# Reading a binder interface on a thioredoxin-like protein, one mutation at a time

A tryptophan on the surface of a folded protein is an inviting thing: broad, flat, mostly greasy, and happy to have a neighbor. The target here has one at the site where our binder sits, with a glutamate right beside it. The target is a thioredoxin-like protein from Endogonales, an order of fungi, and the sequence shown may be a single domain of it.

Target sequence: MSFRDIVRLPILSIFHSPACSKSRATLAILERAIPTAGDPTVPRFRLDVVEYTKQPPTSTQLRLAAQYLGLQGEAVQAMLRPDAPKVRDVDEMIQVVGQDPARLERPIVVDWEGAKAVIGRPPERVEELIRERIEGKDE

The binder is a minibinder, a small helical protein of 85 residues.

Starting binder sequence: NKYYPVDVALEVLEYKGEKLKKLKARNKKEYKKAAKKLKKELKKEVEKIENEEDFEEKAEKIIEELSFKYLPPSFAQVIVLRARR

Structure prediction before any mutation:
């Protein structure tokens, strides 16, 4: 692949927890989707695997993910573990994750260029995001 | 090539400009202006560190800083991710 082709590969990020079965299943779906059909040496996208408890998401990343998930106000609670503190908006959600990254719901998969995200619960939700990236237009 | 982050950032900026032109996006002109300023300042800052041993890591940080300075956060995030190996 040329330099231009490599640089233009779509990038998907997964905020991943190896300890979570749904996160592992979602990651497996993503990894199996990388090879081009008929030529496994040509990737269809680049996968950015982030262990969010070791490399916490930035406030910018969390704000964008909430936006892409279509969550605002109290609905951003969906980005937090069930036992996390109640939050009223994106700013409070960001504070909760900043205090303890383990409170982030997992996995969260983000297509930064396509402005789309999913929570991989169930893991198969990521299939539509992958399909849209691979078969859809990046507009 | 120690310039990999810089080369990637420049290519990503050009690619975005191409997409906005194809879409006839309303923000195309505003984007081109911001991208031009970013490229100019990037060149200046990269020249300052050109001979430093940790050039590549410092260039990545400069790219991140300038991208968030001149571009919407959504696109700045894309440049930062692509510029990393």
């Amino acid at each position: 692949m040329s330099f231009r082709d490599i640089v233009r590969l779509p990038i998907l990020s997964i905020f991943h927890s190896p300890a979570c079965s749904k996160s592992r299943a979602t990651l497996a779906i993503l990894e199996r989707a990388i090879p081009t059909a008929g030529d496994p040496t040509v990737p269809r996208f680049r996968l950015d695997v982030v262990e969010y408890t070791k490399q916490p998401p930035t406030s910018t990343q969390l704000r964008l993910a909430a936006q892409y998930l279509g969550l605002q106000g109290e609905a951003v609670q969906a980005m937090l573990r069930p036992d996390a503190p109640k939050v009223r908006d994106v700013d409070e959600m960001i504070q909760v994750v900043g205090q303890d990254p383990a409170r982030l719901e997992r996995p969260i998969v983000v297509d930064w260029e396509g402005a789309k995200a999913v929570i991989g619960r169930p893991p198969e939700r990521v299939e539509e995001l992958i399909r849209e990236r691979i078969e859809g237009k990046d507009e | 090539n120690k310039y990999y982050p810089v080369d990637v950032a420049l290519e990503v900026l050009e690619y975005k400009g191409e997409k906005l032109k194809k879409l006839k996006a309303r923000n195309k002109k505003e984007y081109k202006k911001a991208a031009k300023k970013l490229k100019k300042e990037l060149k200046k800052e990269v020249e300052k560190i050109e001979n430093e041993e940790d050039f590549e890591e410092k260039a990545e940080k400069i790219i991140e800083e300038l991208s968030f300075k001149y571009l919407p956060p959504s696109f700045a995030q894309v440049i930062v991710l692509r510029a990393r190996r």

That tryptophan is the target's Trp112, and its neighbor is Glu113. Close by, a target helix offers Phe3, Arg4, Val7 and Arg8, a mix of greasy surface and positive charge. The starting binder covers the helix mainly with its own first helix, and reaches Trp112 and Glu113 with its last one.

Everything below, structures and outcomes alike, comes out of a computer model; nothing was measured, and real binding may look different. Each mutant is compared with the parent sequence, meaning the best design found up to that point. Try guessing each answer before reading on.

## Arginine 82 to tryptophan

How would you rate arginine 82 to tryptophan as a modification to the binder's binding? Harmful, most likely, so the parent sequence stays as it is. Arg82, on the binder's last helix, is busy in the parent. Its side chain hydrogen-bonds to the backbone of the target's Val7 and Leu9, rests against Ile11, and forms a salt bridge (a pairing of opposite charges) with Glu113. The new Trp82 finds plenty of surface, touching the target's Ile6, Val7, Leu9, Ile11 and Arg46, but it has no charge to offer Glu113. The binder's Lys16 picks up that salt bridge instead, while Glu18 loses its own with the target's Arg8. The likely reason for the drop is that greasy contact doesn't make up for the lost polar ties.

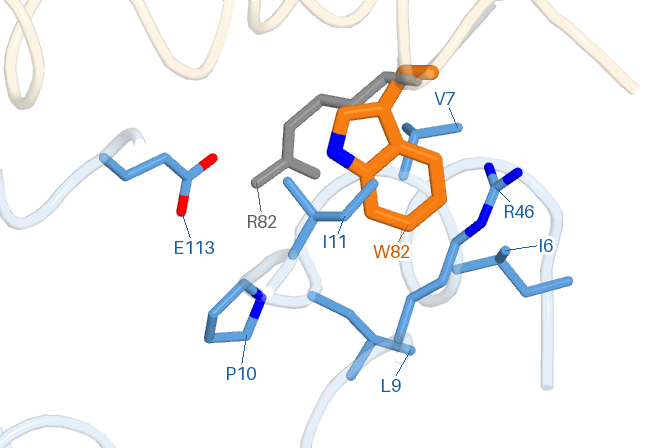
Arginine 82 (gray) to tryptophan (orange), with the target's Val7, Leu9, Ile11, Arg46 and Glu113 among the residues in blue. These views use one predicted model apiece and draw its polar contacts as dashes; a bond that most other predictions lack is treated as absent in the text.

## Valine 8 to tyrosine

Does the binder bind the target better with valine 8 to tyrosine? No, much worse, according to the prediction, and the parent sequence is kept. Val8 sits on the binder's first helix, where it nestles against the target's Phe3 and Val7. With tyrosine there, the model can't settle on a trustworthy placement for the binder, so there are no new contacts to read. Tyrosine is far larger than valine and carries a polar hydroxyl, so it probably doesn't fit the space that valine fills.

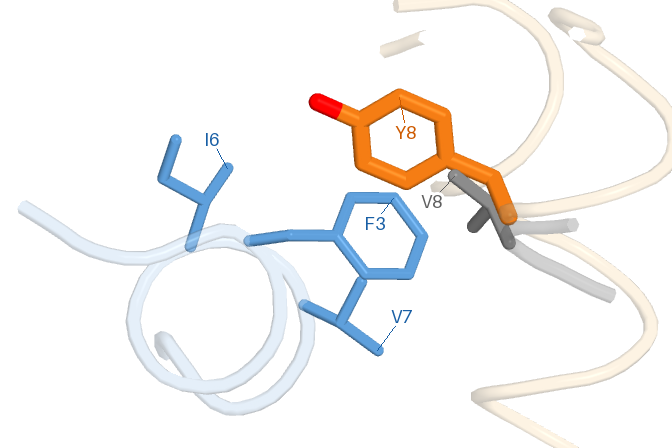
Valine 8 to tyrosine, near the target's Phe3, Ile6 and Val7.

## Glutamate 11 to glutamine with arginine 82 to glutamate

If glutamate 11 to glutamine and arginine 82 to glutamate were the only differences from the parent sequence, would binding remain the same? No, it would be expected to decrease, and by a lot. The parent sequence stands. Glu11, on the binder's first helix, touches the target's Phe3 and Val7 and forms salt bridges with Arg4 and Arg8. Arg82 has the backbone hydrogen bonds and the Glu113 salt bridge described above. In the mutant, neither position can be placed with confidence. Charge offers a plausible reason: glutamine gives up the negative charge that suits two arginines, and a glutamate at 82 would bring a negative charge toward the target's own Glu113. The pair can't tell us which mutation costs more.

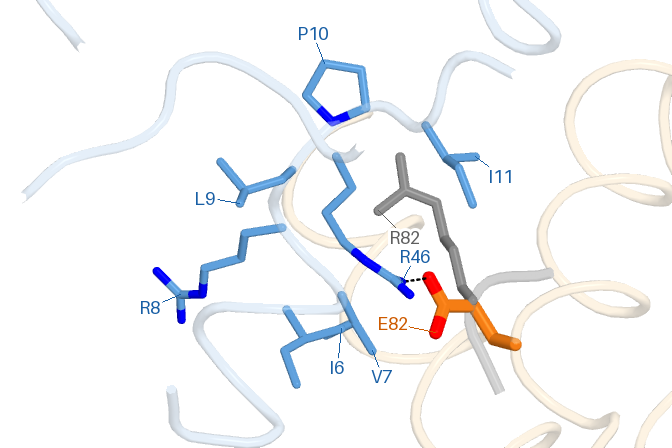
Arginine 82 to glutamate, near the target's Val7, Arg8, Leu9, Ile11 and Arg46.

## Leucine 81 to phenylalanine with arginine 82 to valine

What do leucine 81 to phenylalanine and arginine 82 to valine do to the strength of the complex? They weaken it severely, the model predicts, so neither is carried forward. Leu81 is the binder residue lying against the target's Trp112, and Arg82 is its neighbor on the same helix. The mutant has no reliable pose, which leaves its contacts unknown. Valine can't form a salt bridge with Glu113 or make side-chain hydrogen bonds, and that may be part of the problem. Whether the larger ring at 81 also hurts can't be separated out here.

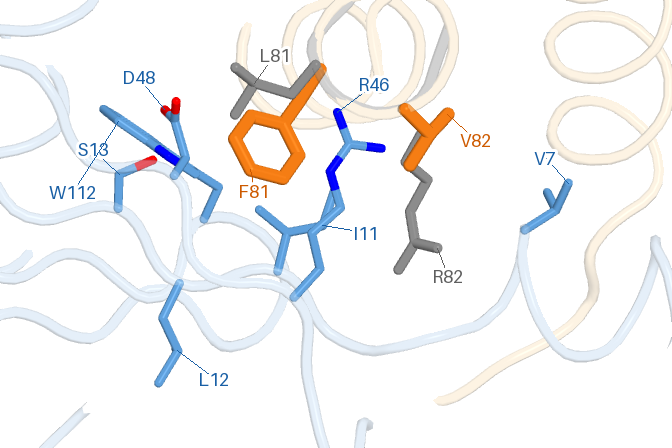
Leucine 81 to phenylalanine and arginine 82 to valine, laid onto the earlier design's pose, near the target's Ile11, Arg46, Asp48 and Trp112.

## Glutamate 11 to arginine with arginine 84 to alanine

In what direction, if any, would glutamate 11 to arginine and arginine 84 to alanine move binding to the target? Sharply downward, by the model's estimate, and the parent sequence is unchanged. Glu11 is the partner of the target's Arg4 and Arg8. Arg84, near the end of the binder, contributes through its backbone, which hydrogen-bonds to the target's Arg46. Neither contact can be traced in the mutant, because its pose is unreliable. An arginine at 11 would face two target arginines, so repulsion between like charges is the likeliest culprit, though the change at 84 came along with it.

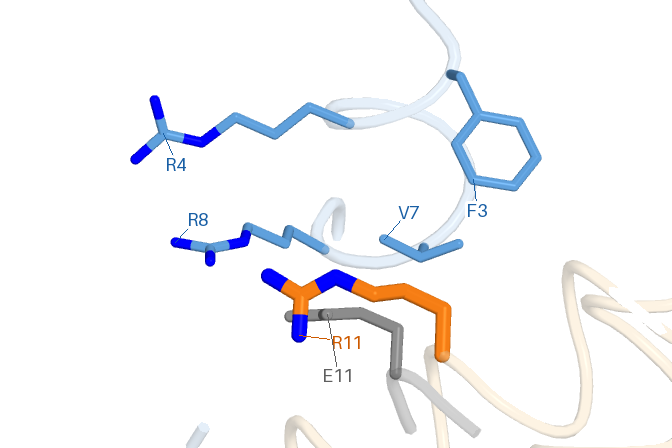
Glutamate 11 to arginine, near the target's Phe3, Arg4, Val7 and Arg8.

## Phenylalanine 68 to methionine with leucine 81 to tyrosine

Before I order phenylalanine 68 to methionine and leucine 81 to tyrosine, tell me: do they hurt binding to the target? Yes, predicted binding suffers badly, and both are dropped. Phe68, on the binder's third helix, leans on the target's Thr60; Met68 makes only glancing contact with it. Tyr81, by contrast, looks busy. It keeps Trp112, adds Asp48, and hydrogen-bonds to the target's Gln61. So the contacts gained at 81 don't explain the fall. The weaker hold on Thr60 may contribute, but it seems a small loss for so large a drop.

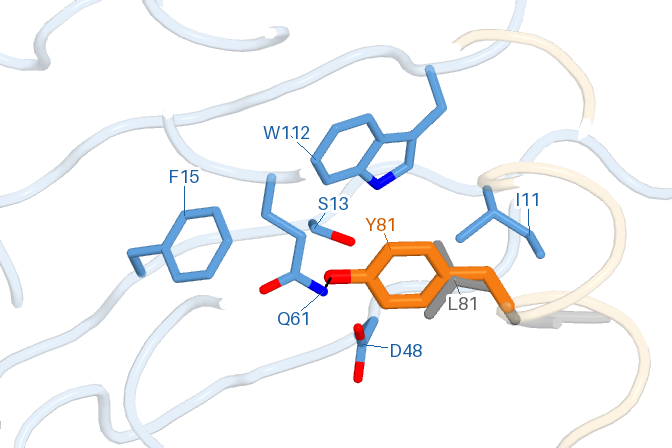
Leucine 81 to tyrosine, near the target's Asp48, Gln61 and Trp112.

## Glutamate 11 to lysine with phenylalanine 68 to leucine

How would you rate glutamate 11 to lysine plus phenylalanine 68 to leucine as a modification to the binder's binding? Very harmful, most likely, and the parent sequence holds. Glu11 again gives up its salt bridges with the target's Arg4 and Arg8, while Phe68 gives up its contact with Thr60. The model has no dependable placement for either new side chain. Lysine is positive, like the two arginines it would meet, so repulsion is a reasonable suspect. The share owed to leucine 68 is unknown.

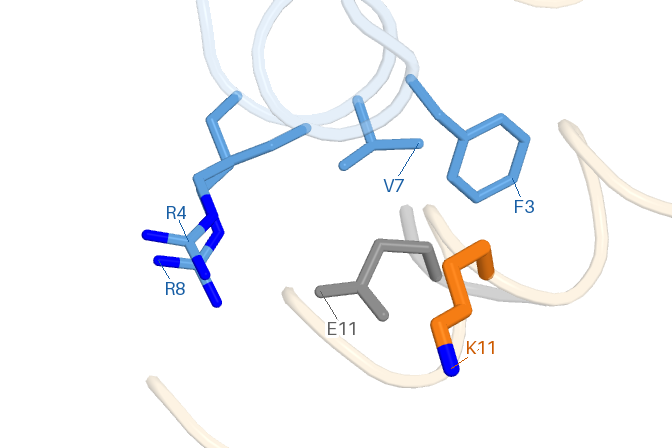
Glutamate 11 to lysine, from the mutant that also changes residue 68, near the target's Phe3, Arg4, Val7 and Arg8.

## Glutamate 11 to lysine with proline 73 to lysine

Does the binder bind the target better with glutamate 11 to lysine and proline 73 to lysine? No, much worse is the prediction, and the parent sequence remains. This time lysine 11 comes with a different companion. Pro73, on the binder's last helix, only grazes the target's Leu64 in the parent, so it has little contact to lose. The mutant's pose is again too uncertain to read. Putting positive charge beside Arg4 and Arg8 remains the simplest explanation, though still not an isolated one.

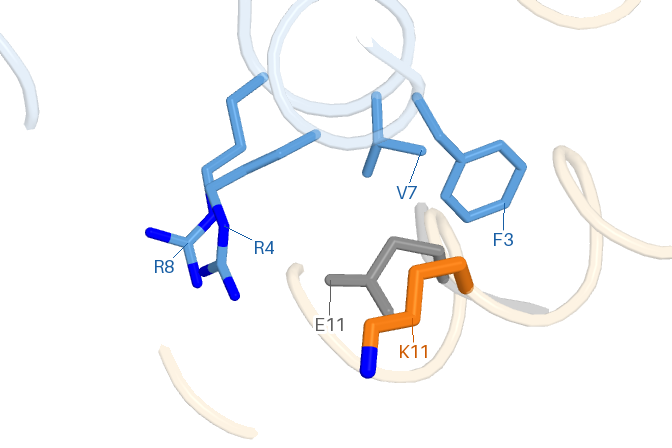
Glutamate 11 to lysine, from the mutant that also changes residue 73, near the target's Phe3, Arg4, Val7 and Arg8.

## Phenylalanine 75 to isoleucine with arginine 85 to phenylalanine

If phenylalanine 75 to isoleucine and arginine 85 to phenylalanine were the only differences from the parent sequence, would binding remain the same? No, it would be expected to increase, and this mutant becomes the new parent sequence. Residue 75 has no lasting contact with the target before or after. Residue 85, the last in the chain, changes a great deal: Arg85 merely brushes the target's Arg46, while Phe85 lies against Ile11, Arg46, Leu47 and Asp48. On the first helix, Tyr15 gains a hydrogen bond and Lys16 a salt bridge, both with the target's Glu113. Arg84 loses its backbone bond to Arg46. The greasy ring at the chain's end probably helps, but isoleucine 75 can't be ruled out as a contributor.

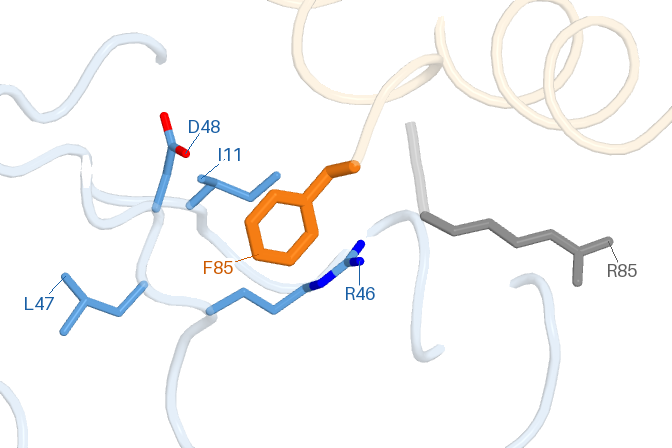
Arginine 85 to phenylalanine, near the target's Ile11, Arg46, Leu47 and Asp48.

## Glutamate 18 to valine with lysine 22 to asparagine

What do glutamate 18 to valine and lysine 22 to asparagine do to the strength of the complex? Nothing notable, the model suggests, and the parent sequence is kept. Glu18, on the binder's first helix, has a salt bridge with the target's Arg8, and Val18 has no lasting contact at all. Residue 22 doesn't touch the target in either version. Tyr15 and Lys16 also lose their links to Glu113. Yet the prediction hardly moves, perhaps because Glu11 still pairs with Arg8.

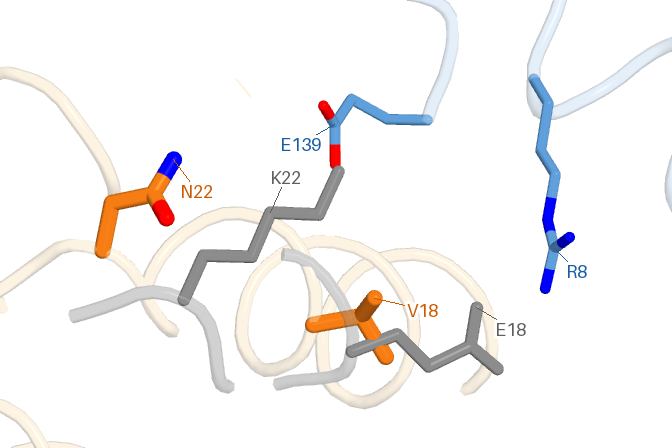
Glutamate 18 to valine and lysine 22 to asparagine, near the target's Arg8 and Glu139.

## Lysine 16 to arginine

In what direction, if any, would lysine 16 to arginine move binding to the target? Upward, the model predicts, and arginine 16 joins the parent sequence. The contacts tell a different story. Lys16 touches the target's Glu113 and forms a salt bridge with it, whereas Arg16 has no lasting contact with the target. Tyr15 loses its hydrogen bond to Glu113 as well, and Lys19 lets go of Glu139. The positive charge is retained, but nothing in the listed contacts accounts for the gain.

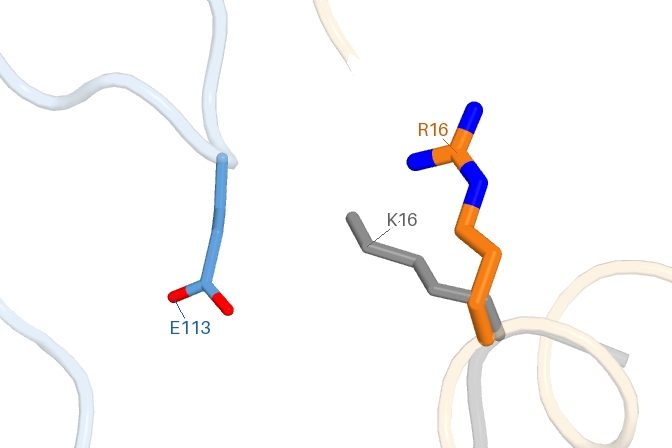
Lysine 16 to arginine, near the target's Glu113.

## Valine 8 to threonine with leucine 81 to alanine

Before I order valine 8 to threonine and leucine 81 to alanine, tell me: do they hurt binding to the target? Yes, binding is predicted to suffer heavily, and the parent sequence stays. Val8 touches the target's Phe3 and Val7; Thr8 keeps only Val7. Leu81 now lies against both Ile11 and Trp112, and Ala81 just skims them. The mutant does gain polar links, including a salt bridge from Arg16 to Glu113 and a hydrogen bond from Tyr4 to Arg46. They evidently don't compensate. Loss of greasy contact at both positions is the likely reason, with the split between them unknown.

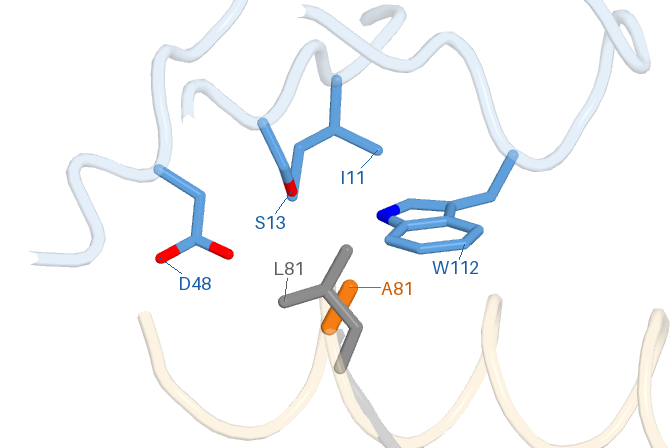
Leucine 81 to alanine, near the target's Ile11, Ser13, Asp48 and Trp112.

## Glutamine 77 to alanine with leucine 81 to phenylalanine

How would you rate glutamine 77 to alanine plus leucine 81 to phenylalanine as a modification to the binder's binding? Very harmful, most likely, so neither is adopted. Gln77 sits on the binder's last helix and lies across the target's Gln61, Leu64 and Trp112. Ala77 is left with a faint touch on Leu64. Phe81, meanwhile, keeps Ile11 and Trp112 and adds Asp48. The visible loss is therefore at 77, where alanine is probably too short to cover the surface, but phenylalanine 81 may carry a cost that the contacts don't show.

## Glutamate 11 to tyrosine with phenylalanine 85 to arginine

Does the binder bind the target better with glutamate 11 to tyrosine and phenylalanine 85 to arginine? No, much worse, the model expects, and the parent sequence survives. Tyr11 stays close to the target's Phe3, Arg4, Val7 and Arg8, and even hydrogen-bonds to Arg8, but both salt bridges are gone. Arg85 gives up the contacts with Ile11, Leu47 and Asp48, keeping a light touch on Arg46. Lost charge pairing at one end and lost greasy contact at the other could both matter.

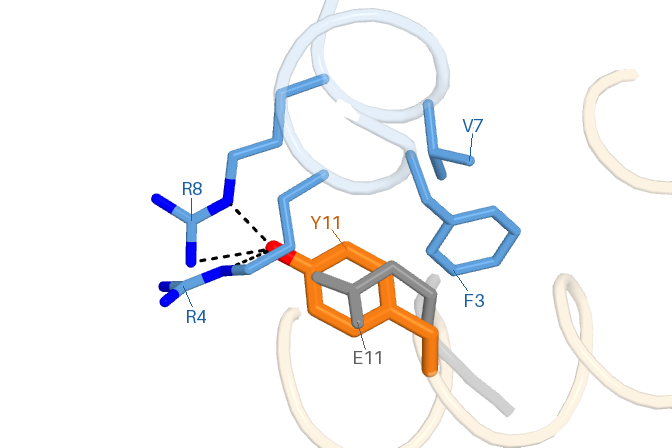
Glutamate 11 to tyrosine, near the target's Phe3, Arg4, Val7 and Arg8.

## Valine 12 to serine with glutamate 60 to isoleucine

If valine 12 to serine and glutamate 60 to isoleucine were the only differences from the parent sequence, would binding remain the same? No, it would be expected to increase, and both mutations enter the parent sequence. Neither residue does much at the interface. Residue 12, on the first helix, grazes the target's Val7 as valine and as serine, and residue 60, on the third helix, has no lasting contact either way. Elsewhere, the binder's Lys19 gains a salt bridge with Glu113, and Arg82 now touches Val7. Those gains fit the result, but how the two mutations would bring them about isn't clear.

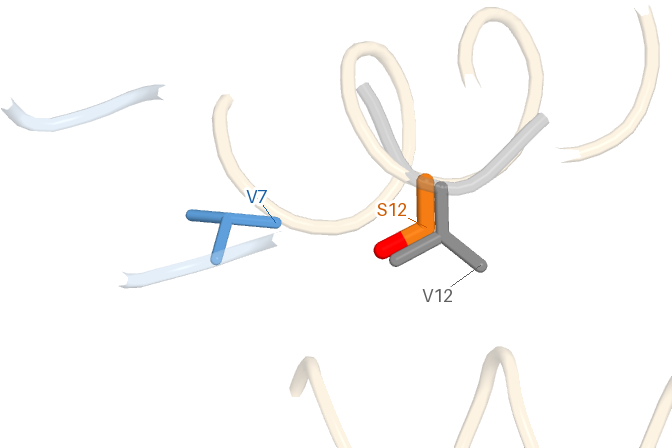
Valine 12 to serine, near the target's Val7.

## Leucine 81 to glutamate

What does leucine 81 to glutamate do to the strength of the complex? Nothing notable, by prediction, so the parent sequence is left alone. Glu81 loses the target's Ile11 but keeps Trp112, and it hydrogen-bonds to Gln61. It also sits near Asp48, another negative charge, which should be unfavorable. Arg82 adds a hydrogen bond to the backbone of Arg8, while Gln77 loses its contact with Gln61. Gains and losses may roughly cancel.

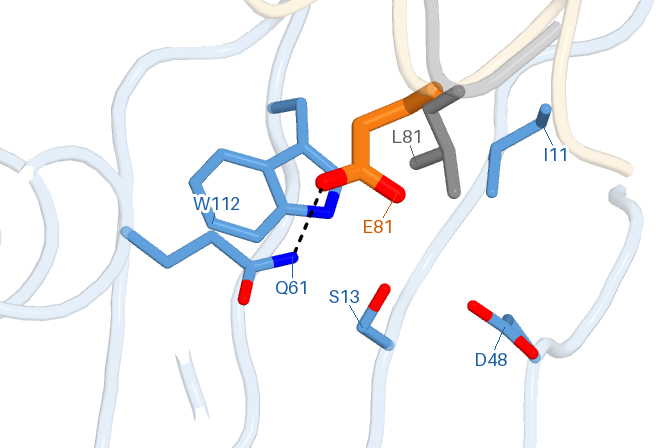
Leucine 81 to glutamate, near the target's Ile11, Asp48, Gln61 and Trp112.

## Tyrosine 15 to glutamine

In what direction, if any, would tyrosine 15 to glutamine move binding to the target? No clear direction; the prediction stays put, and so does the parent sequence. Tyr15, on the binder's first helix, lies against the target's Arg8, and Gln15 does the same. Arg82 loses its contact with Val7 and its hydrogen bond to the backbone of Leu9, apparently at little cost. An aromatic ring doesn't seem to be required here, probably because glutamine can still cover Arg8.

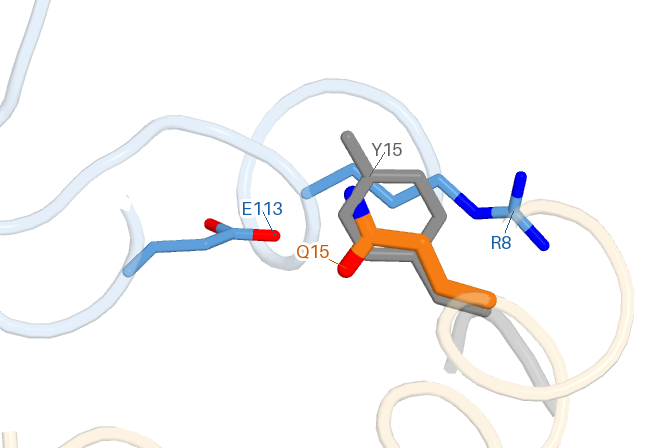
Tyrosine 15 to glutamine, near the target's Arg8 and Glu113.

## Glutamate 11 to aspartate

Before I order glutamate 11 to aspartate, tell me: does it hurt binding to the target? No, it's essentially neutral in the model, and the parent sequence is retained. Asp11 is shorter and loses the contacts with the target's Phe3 and Val7, yet it keeps the salt bridges with Arg4 and Arg8. Around it, Glu14 gains a salt bridge with Arg4 as Glu18 loses one, and Arg82 no longer touches Val7 or Ile11. The retained negative charge is the likely reason that so little changes.

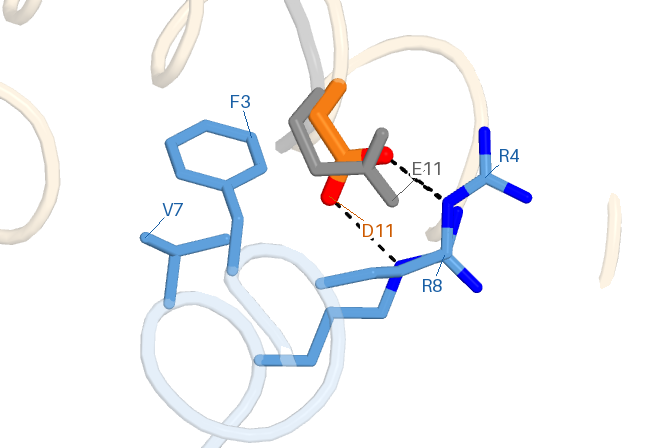
Glutamate 11 to aspartate, near the target's Phe3, Arg4, Val7 and Arg8.

## Tyrosine 15 to lysine with glutamine 77 to asparagine

How would you rate tyrosine 15 to lysine plus glutamine 77 to asparagine as a modification to the binder's binding? Very harmful, most likely, and the parent sequence is final as it stands. Lys15 loses its contact with the target's Arg8, a residue whose positive charge it shares. Asn77, one carbon shorter than glutamine, hydrogen-bonds to Gln61 and keeps Leu64 but loses Trp112. The whole binder also shifts, and Asp7, Val8 and Glu11 all come away from Phe3. Like charge at 15 and shorter reach at 77 are both plausible causes.

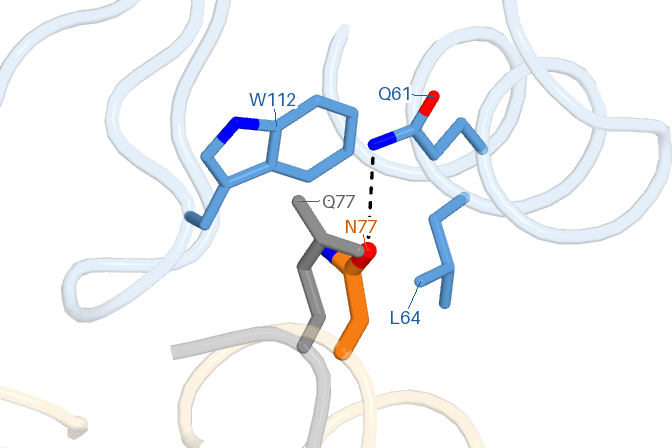
Glutamine 77 to asparagine, near the target's Gln61, Leu64 and Trp112.

## The final design

The best design carries five mutations: valine 12 to serine, lysine 16 to arginine, glutamate 60 to isoleucine, phenylalanine 75 to isoleucine and arginine 85 to phenylalanine. Its predicted binding is much better than that of the starting sequence, and the model is confident of its interface.

Final binder sequence: NKYYPVDVALESLEYRGEKLKKLKARNKKEYKKAAKKLKKELKKEVEKIENEEDFEEKAIKIIEELSFKYLPPSIAQVIVLRARF

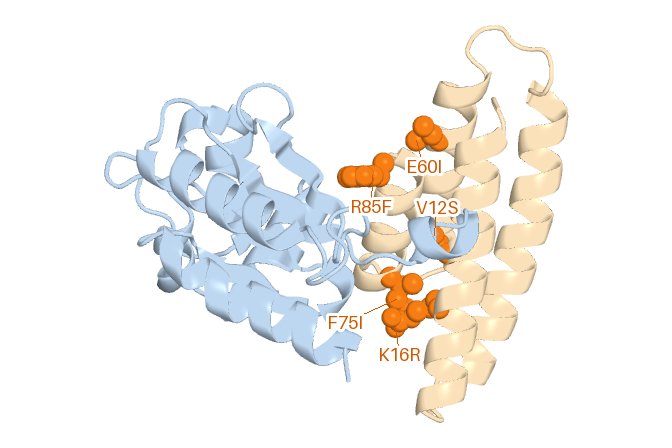
The whole final complex, with the target in pale blue, the binder in pale orange, and the side chains that differ from the start as orange spheres.

## What this target wants from a binder

The predictions favor a negative charge at binder position 11, facing the target's Arg4 and Arg8. Aspartate does about as well as glutamate, while glutamine, tyrosine, lysine and arginine all appear in much weaker mutants, each alongside a second mutation. At position 82 they favor arginine, which combines hydrogen bonds to the target's backbone with a salt bridge to Glu113. Tryptophan alone is worse there, and glutamate and valine fall in pairs that do much worse.

Position 8 wants something small and greasy against Phe3 and Val7. Tyrosine alone is heavily penalized, and threonine is suspect. At the chain's end, a phenylalanine at 85 looks valuable against Ile11, Arg46, Leu47 and Asp48, though it was never tested on its own.

Around Trp112 the advice is softer. Leucine at 81 is a sound choice and glutamate is tolerated, while alanine, phenylalanine and tyrosine were seen only in losing pairs. Glutamine at 77 covers Trp112 and its neighbors, and shorter side chains there are doubtful. Phenylalanine at 68 is best left alone for want of a clean test.

Position 15 accepts tyrosine or glutamine against Arg8, but lysine is a risk. The salt bridge from position 18 seems dispensable. Arginine at 16, and the pair of serine 12 and isoleucine 60, are favored for reasons the contacts don't reveal, a reminder that a contact list is only part of the story. Above all, avoid placing positive charge against Arg4 and Arg8, and don't trade away Arg82's polar ties for bulk.